# Nanobody designs against an acylphosphatase from Candidatus Omnitrophota

Target sequence: MIAHILYSGRVQGVGFRYTVHRYALDLGLKGTVRNSAAGDVEIYVQGAQDDIDKMCSLIERHFDGYISNKEISYSKEDKVYHDFRITF

Starting nanobody (VHH) sequence: QVQLVESGGGLVQAGGSLRLSCAASGRTSSIYYIGWFRQAQGKEREFVATIHGRKPFTYYTNSVKGRFTISRDDATNTVYLQMNSLKPEDTAIYYCAAAVDPDESAARSAEYMDYWGQGTQVTVSS

Computed backbone of the complex, before any changes:
């Protein structure tokens, strides 16, 4: 499964991407995380559905009060990520 | 406990638009996730879109991303599904559903839904 996630709010410059990277690695998830020009954090994450849900729960608990909006969409795997990377 | 009533279905040509409404009543403060599933003829019920009951968090199946928008009016306890750029493949019975389970898997899984509406037919002709 691949999820595309947009987190909005006070999410840039607060260690958000590095925290996402750590959780993704701990859960064995693959994909990318980046800051967008619009001020959001964008995640593409591939893995088991339950692990993706757990990653989201951990992020949202850690950054409670910083996140003002989340949009997520789910697709079947049509791309293979090798690792989890912060991109720019 | 919670009653869900859908409206807004109908027949529309491909490329057209429809707006579905789901009016929730009863113990609506217990709802963590509310949204839409659909069932095409001969198919299993599938996840379409869900919104969190308190937070501005939205959840979509990828095939409707960019075409469908879920929203919530808290004053009227109504959830809307704006469906644009409709395709014949969108033809289905659309069900409003709500979950009281806070687990995020309940946002997209029919088996976690505690309440269901009666369904409204959407037919997209080519």
């Amino acid at each position: 499964m691949i999820a595309h996630i947009l987190y909005s709010g006070r999410v840039q410059g607060v260690g958000f991407r590095y925290t996402v990277h750590r959780y993704a690695l701990d859960l064995g998830l693959k994909g990318t995380v980046r800051n967008s020009a619009a001020g959001d954090v964008e995640i593409y994450v591939q893995g088991a559905q339950d692990d993706i849900d757990k990653m989201c729960s951990l992020i949202e608990r850690h950054f409670d009060g910083y996140i003002s909006n989340k949009e997520i969409s789910y697709s079947k795997e049509d791309k293979v990520y090798h690792d989890f990377r912060i991109t720019f | 406990q919670v009653q869900l009533v859908e409206s807004g279905g109908g027949l529309v040509q491909a490329g057209g638009s429809l707006r579905l409404s789901c009016a929730a009543s009863g113990r609506t403060s217990s709802i963590y996730y509310i949204g839409w599933f659909r069932q095409a003829q001969g198919k299993e019920r599938e996840f379409v879109a869900t919104i969190h009951g308190r937070k501005p968090f939205t959840y979509y199946t990828n095939s409707v991303k960019g075409r469908f928008t879920i929203s919530r009016d808290d004053a009227t306890n109504t959830v809307y599904l704006q469906m644009n750029s409709l395709k014949p493949e969108d033809t289905a019975i659309y069900y409003c559903a709500a979950a009281v389970d806070p687990d995020e898997s309940a946002a997209r899984s029919a088996e976690y839904m505690d309440y269901w509406g009666q369904g409204t037919q959407v037919t997209v002709s080519s």

The site on this acylphosphatase, from an unclassified Candidatus Omnitrophota bacterium, combined an exposed strand running from Ser68 to Ser75 with a neighboring helix bearing Gln49, Asp50, Asp53 and Glu60. The binder's CDR2 and adjoining framework lay along the strand, hydrogen bonding backbone to backbone, while CDR3 faced the helix. Numbering is sequential along each chain, with no antibody scheme applied.

Nothing here was measured: every structure was modelled, and every effect on binding is a computed judgment of the modelled interface. Each candidate carried swaps in the binder and was compared with the reference, the best design up to that point, beginning with the starting nanobody.

1. Arg108→Gly removed a CDR3 side chain that lay against the target's Gln49 and Tyr74 and formed a salt bridge with its Asp53. Predicted binding was weaker. Glycine made no lasting contact, and the binder's Tyr59 also lost touch with the target's Tyr74. A new hydrogen bond from binder Glu104 to target Ser57 apparently could not make up for the missing side chain.

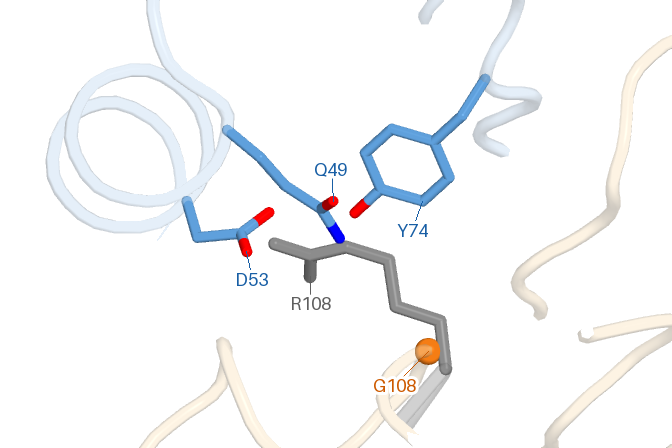
Arg108→Gly beside the target's Gln49, Asp53 and Tyr74, with the old side chain gray, the new one orange and target residues blue. Here and below, any dashes link polar atoms that lie close in one sampled model; a bond that most other predictions lack is treated as absent in the text.

2. Glu104→Ile/Ser105→Asn/Arg108→Gly changed CDR3 in three places. Glu104 had paired with the target's Lys70 while sitting near its like-charged Asp53 and Glu60, Ser105 had grazed Asp53, and Arg108 had bridged to it. The candidate was far less likely to bind, by the model, which could not place it reliably. Losing the salt bridges to both strand and helix may have outweighed any relief from repulsion.

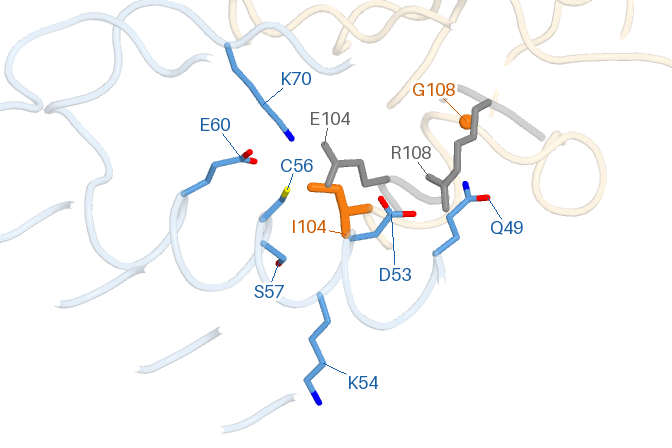
Glu104→Ile and Arg108→Gly, with target residues including Gln49, Asp53, Glu60 and Lys70.

3. Arg108→Glu reversed the charge that had paired with the target's Asp53. The swap was predicted to be damaging. Glutamate still rested against the target's Gln49 and Tyr74 and hydrogen bonded to Gln49, but it brought a negative charge close to Asp53, a likely cost. The backbone hydrogen bond between binder Pro56 and target Lys70 also disappeared.

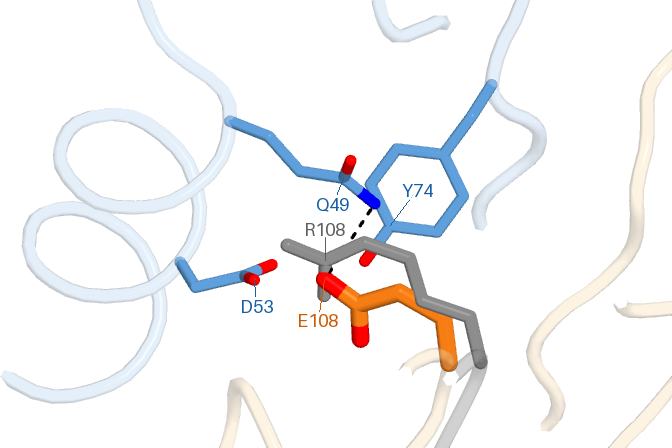
Arg108→Glu with the target's Gln49, Asp53 and Tyr74.

4. Phe57→Asp/Thr58→Trp/Glu104→Trp altered both loops. In CDR2, Phe57 had nestled among the target's Glu60, Ile67, Asn69 and Lys70, and Thr58 had paired its backbone with Lys70 and Ile72. Glu104 had supplied the salt bridge to Lys70. Predicted binding was much weaker, and no dependable arrangement emerged. An aspartate beside the target's Glu60 was a plausible liability, although the swaps could not be judged separately.

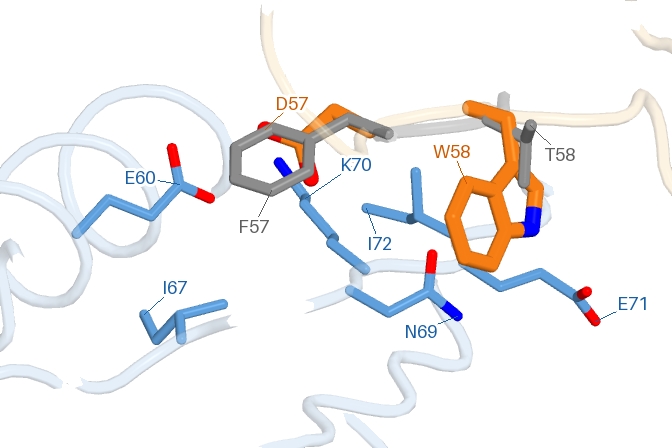
Phe57→Asp and Thr58→Trp, overlaid on the reference pose, near the target's Glu60, Ile67 and Asn69 through Ile72.

5. Phe57→Lys/Thr58→Met/Arg108→Ser replaced the ring beside the target's Ile67, the strand-pairing threonine and the partner of the target's Asp53. The combination was predicted to be severely damaging, leaving the binder's position uncertain. Lysine might in principle have paired with the target's Glu60, but it offered no flat surface in place of the ring, and serine gave up the arginine's reach and charge.

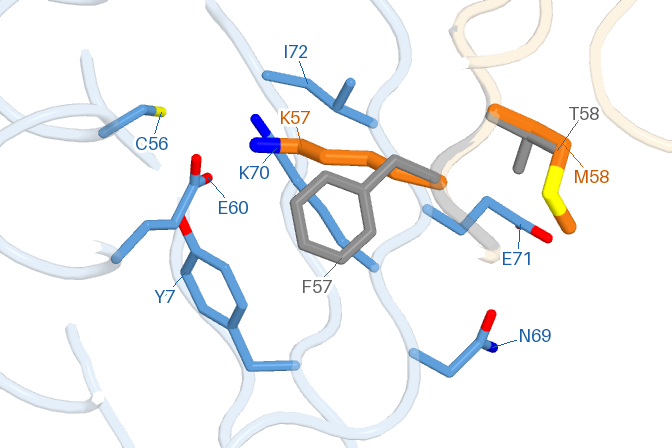
Phe57→Lys and Thr58→Met, overlaid on the reference pose, with target residues including Glu60, Asn69, Lys70 and Ile72.

6. Thr58→Asp/Arg108→Thr changed residues that had held the target's strand at Lys70 and Ile72 and its helix at Gln49 and Asp53. By the model, binding became far less likely, with no trustworthy complex to inspect. Aspartate generally favors strands less than threonine does, and the pair made the binder more negative against an acidic site. Either effect could have contributed.

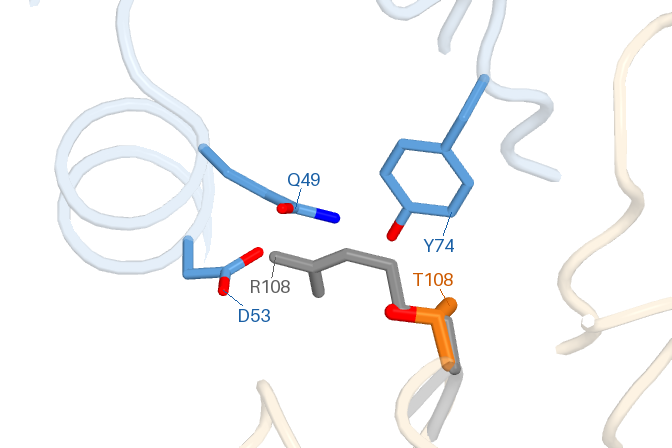
Arg108→Thr, overlaid on the reference pose, beside the target's Gln49, Asp53 and Tyr74.

7. Phe57→Tyr/Tyr59→Thr/Glu104→Ile added a hydroxyl to the ring near the target's Ile67, shortened a CDR2 residue that had covered the target's Ile72 and Tyr74, and removed the charge paired with its Lys70. Predicted binding fell sharply, and the model settled on no clear placement. Lost aromatic cover and a lost salt bridge were both possible causes, so this said little about tyrosine at position 57.

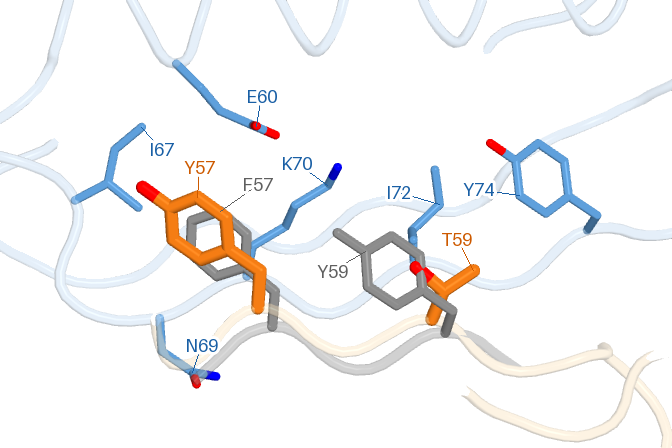
Phe57→Tyr and Tyr59→Thr with the target's Glu60, Ile67, Lys70, Ile72 and Tyr74.

8. Arg108→Met put a long, uncharged side chain where arginine had touched the target's Gln49, Asp53 and Tyr74. Predicted binding was much weaker. Methionine stayed against Gln49 and Tyr74 but had no polar group to satisfy Asp53, which hydrogen bonded to the binder's Ser105 instead. Binder Tyr59 again lost target Tyr74. These contacts did not explain why methionine fared worse than glycine or glutamate.

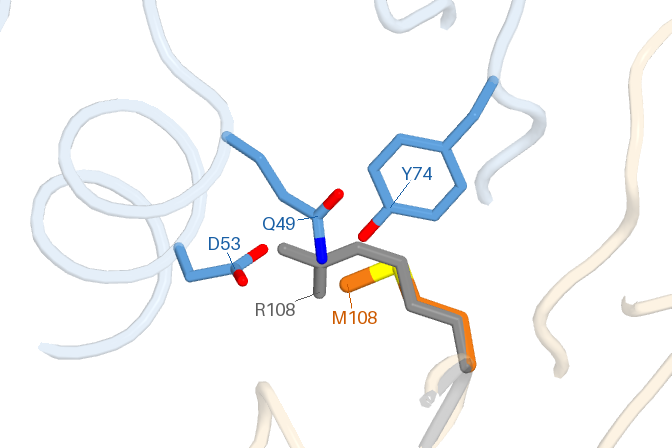
Arg108→Met with the target's Gln49, Asp53 and Tyr74.

9. Phe57→Leu exchanged the ring lying among the target's Glu60, Ile67, Asn69 and Lys70 for a smaller, branched hydrocarbon. This swap alone was predicted to be highly damaging, and the binder could no longer be positioned with confidence. Hydrophobicity by itself seemed insufficient here, and the patch probably needed the particular size and flat shape of phenylalanine.

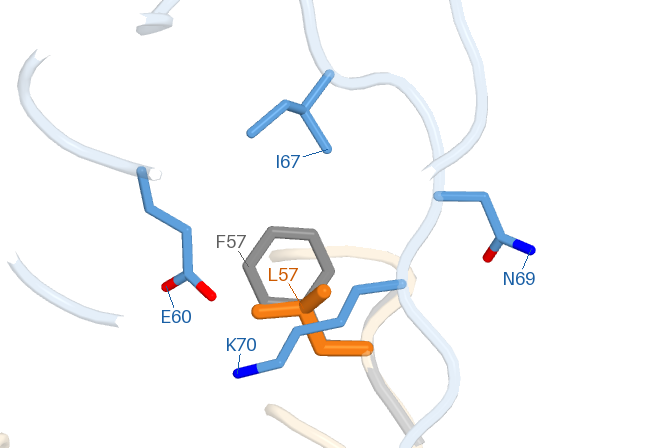
Phe57→Leu, overlaid on the reference pose, among the target's Glu60, Ile67, Asn69 and Lys70.

10. Phe57→Ile/Thr58→Ile/Tyr59→Phe rewrote the CDR2 stretch that had followed the target's strand from Ile67 to Tyr74. The candidate was much less likely to bind, by the model, and its docking was unresolved. The swaps at 58 and 59 were chemically modest, so the missing ring at 57 was the leading suspect, given the result with leucine.

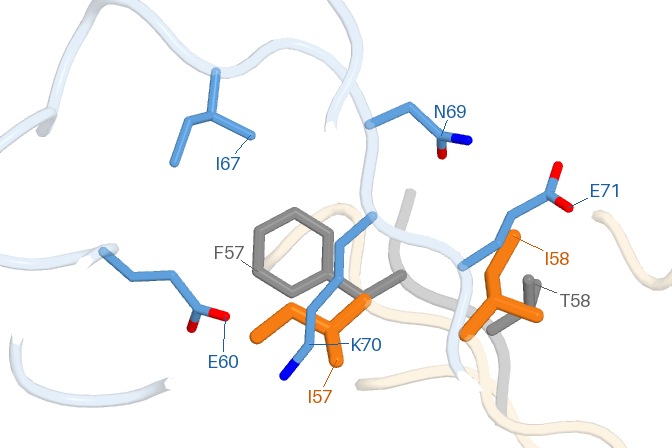
Phe57→Ile and Thr58→Ile beside the target's Glu60, Ile67, Asn69, Lys70 and Glu71.

11. Pro56→Leu/Phe57→Leu changed the proline whose backbone had hydrogen bonded to the target's Lys70, along with the neighboring ring. Predicted binding was again far weaker, with no reliable binding mode. Leucine at 57 had done comparable harm alone, so the result showed only that leucine at 56 did not rescue it.

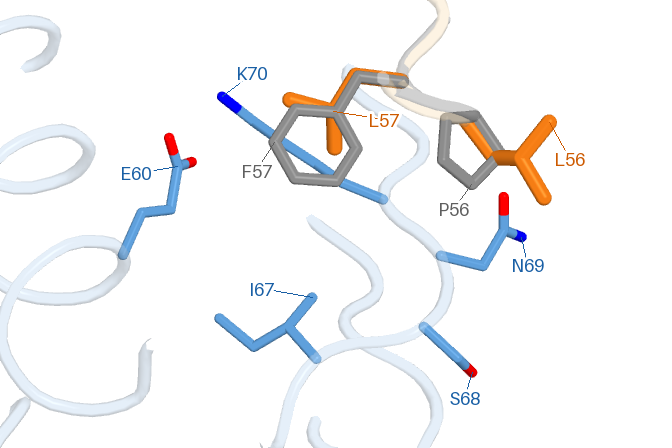
Pro56→Leu and Phe57→Leu, overlaid on the reference pose, near the target's Glu60 and Ile67 through Lys70.

12. Ser109→Arg lengthened a CDR3 residue that had made no lasting contact with the target. Predicted binding was stronger, and this candidate became the reference. Arginine formed salt bridges with the target's Asp50 and Asp53 and a hydrogen bond with its Gln49, so charge complementarity with the helix probably drove the gain. Nearby, binder Glu104 settled against target Asp53 and Cys56, and binder Ser105 hydrogen bonded to Asp53. The backbone bond from binder Pro56 to target Lys70 was lost.

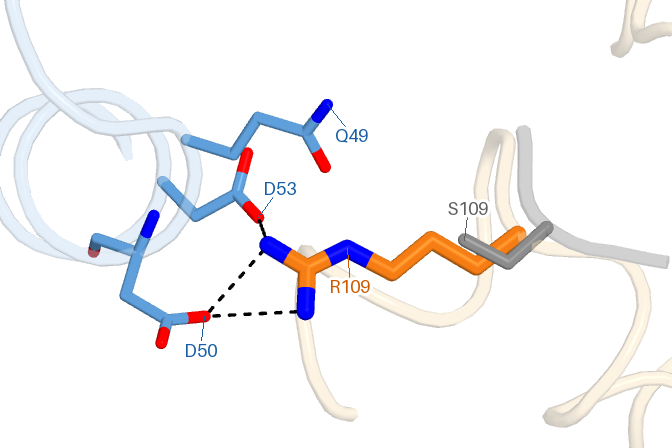
Ser109→Arg with the target's Gln49, Asp50 and Asp53.

13. Pro56→Asn/Thr58→Trp was made with Arg109 in place. Pro56 had by then only brushed the target's Ser68, Asn69 and Lys70, while Thr58 had hydrogen bonded to the backbone of Lys70 and Ile72. The pair was predicted to be advantageous and was carried forward. Asn56 lay against the target's Asn69, hydrogen bonded to it and restored the backbone bond to Lys70. Trp58 kept the strand pairing and covered the target's Asn69 and Glu71. Fuller contact along the strand was the likely benefit, though neither swap was tested alone.

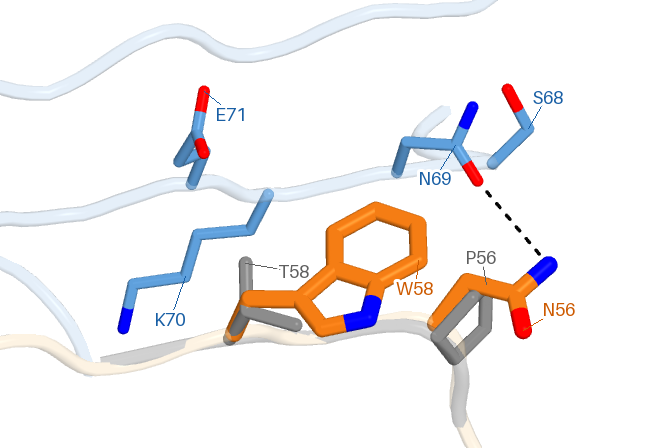
Pro56→Asn and Thr58→Trp along the target's Ser68, Asn69, Lys70 and Glu71.

14. Asp101→Ser/Arg108→Tyr/Glu111→Asp changed two CDR3 residues with no steady hold on the target, plus the arginine that had bridged to its Asp53 and touched its Tyr74. The candidate was more likely to bind, by the model, and became the reference. Tyr108 lay against the target's Met1, Asp53 and Tyr74 and hydrogen bonded to Asp53, while binder Arg109 drew closer against target Gln49. With Arg109 supplying positive charge, position 108 may have been free to use a polar ring. Ser101 and Asp111 stayed off the interface, but indirect contributions could not be excluded.

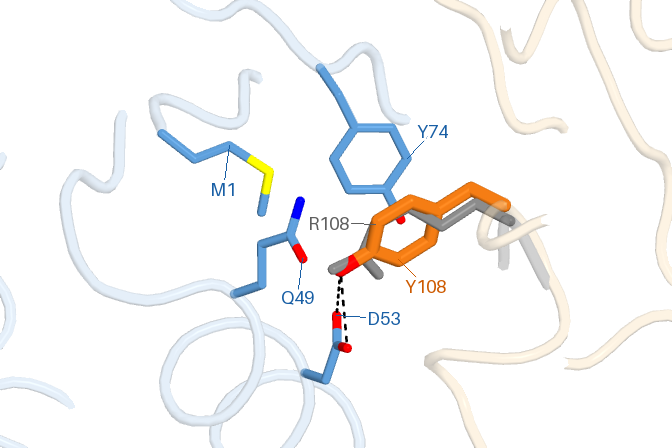
Arg108→Tyr with the target's Met1, Gln49, Asp53 and Tyr74.

15. Phe57→Arg/Glu104→Thr/Arg109→Glu replaced the ring beside the target's Ile67, the partner of its Lys70 and the arginine bridging its Asp50 and Asp53. Predicted binding was far weaker, and the model found no convincing complex. Glutamate at 109 would have faced the aspartates with their own charge, but the other swaps also removed established contacts, so no single cause could be assigned.

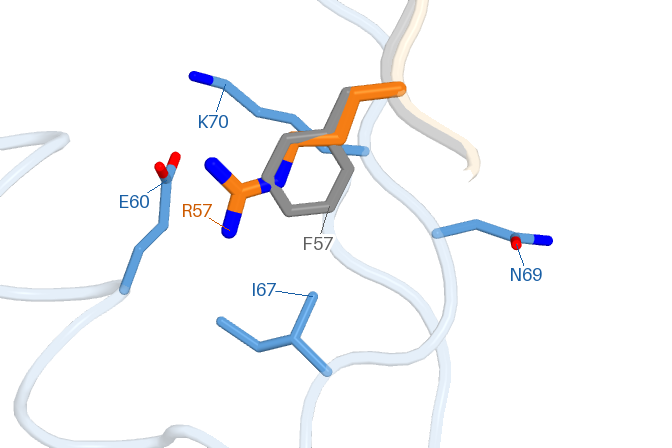
Phe57→Arg, overlaid on the reference pose, among the target's Glu60, Ile67, Asn69 and Lys70.

16. Phe57→Trp/Ser105→Asn enlarged both the ring among the target's Glu60, Ile67, Asn69 and Lys70 and the serine hydrogen bonded to its Asp53. The pair was predicted to be strongly damaging. Tryptophan kept Glu60 and Lys70 but lost Ile67 and Asn69, and asparagine only skimmed the target's Asp50 and Asp53. The binder's Glu104, Tyr108 and Arg109 also lost packing against the target's Cys56, Met1 and Gln49, respectively. One or both larger side chains may have unseated the loops.

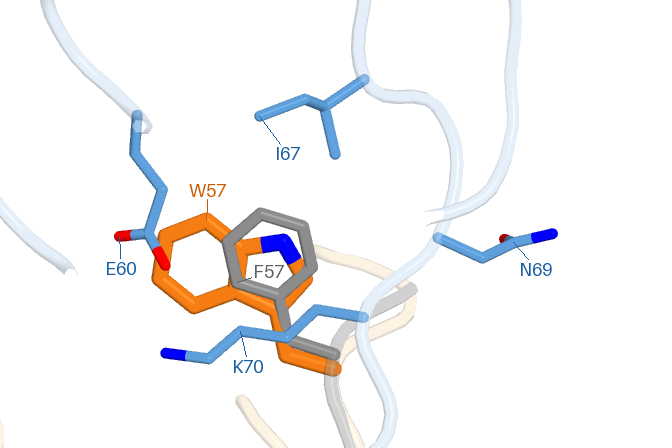
Phe57→Trp with the target's Glu60, Ile67, Asn69 and Lys70.

17. Asn56→Leu/Phe57→Ile/Glu104→Leu put aliphatic side chains in place of the hydrogen bond partner of the target's Asn69, the ring beside its Ile67 and the salt bridge partner of its Lys70. By the model, this candidate was far less likely to bind, and its orientation was undetermined. Hydrocarbon side chains could not replace those polar interactions, and losing Phe57 probably added to the cost.

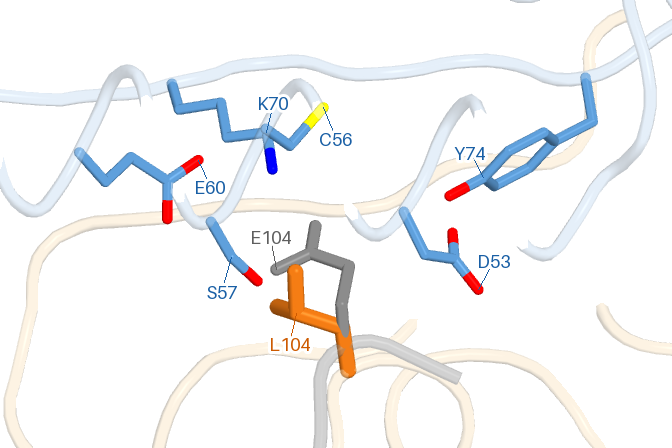
Glu104→Leu with target residues including Asp53, Cys56, Glu60 and Lys70.

Candidate 14 was the best design overall, with a confidently modelled interface and predicted binding much stronger than that of the starting nanobody. It carried Pro56→Asn/Thr58→Trp/Asp101→Ser/Arg108→Tyr/Ser109→Arg/Glu111→Asp.

Final sequence: QVQLVESGGGLVQAGGSLRLSCAASGRTSSIYYIGWFRQAQGKEREFVATIHGRKNFWYYTNSVKGRFTISRDDATNTVYLQMNSLKPEDTAIYYCAAAVSPDESAAYRADYMDYWGQGTQVTVSS

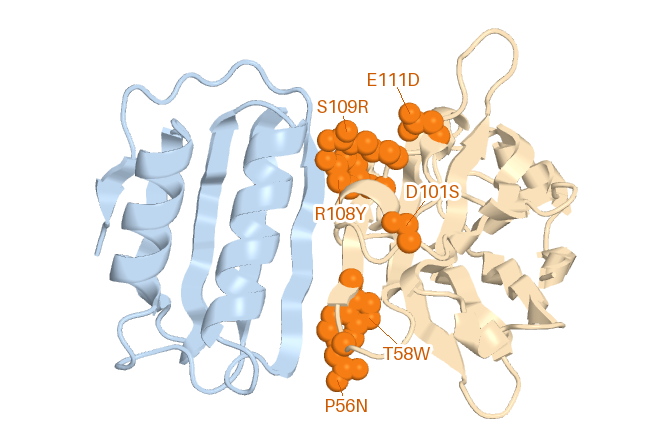
The whole final complex, with the target pale blue, the binder pale orange and side chains that differ from the start as orange spheres.

Along the target's strand, the predictions favored backbone pairing from binder positions 56, 58, 60 and 62 to Lys70, Ile72 and Tyr74. They favored phenylalanine at 57, flanked by asparagine at 56 and tryptophan at 58 as a pair against the target's Asn69. The binder's Phe47 and Tyr59 provided aromatic cover for the target's Tyr74, and its Lys65 hydrogen bonded to the target's His4, though none of these was tested alone.

At the acidic helix, the predictions favored arginine at binder position 109 and, alongside it, tyrosine at 108 to combine packing with a hydrogen bond to the target's Asp53. The best design also kept a small hydroxyl at 105 for Asp53 and an acid at 104 for the target's Lys70, positions changed only in combinations that fared poorly. The models argued against replacing Phe57, against stripping positive charge from the loop facing the target's Asp50 and Asp53, and against trading polar contacts for plain hydrocarbon.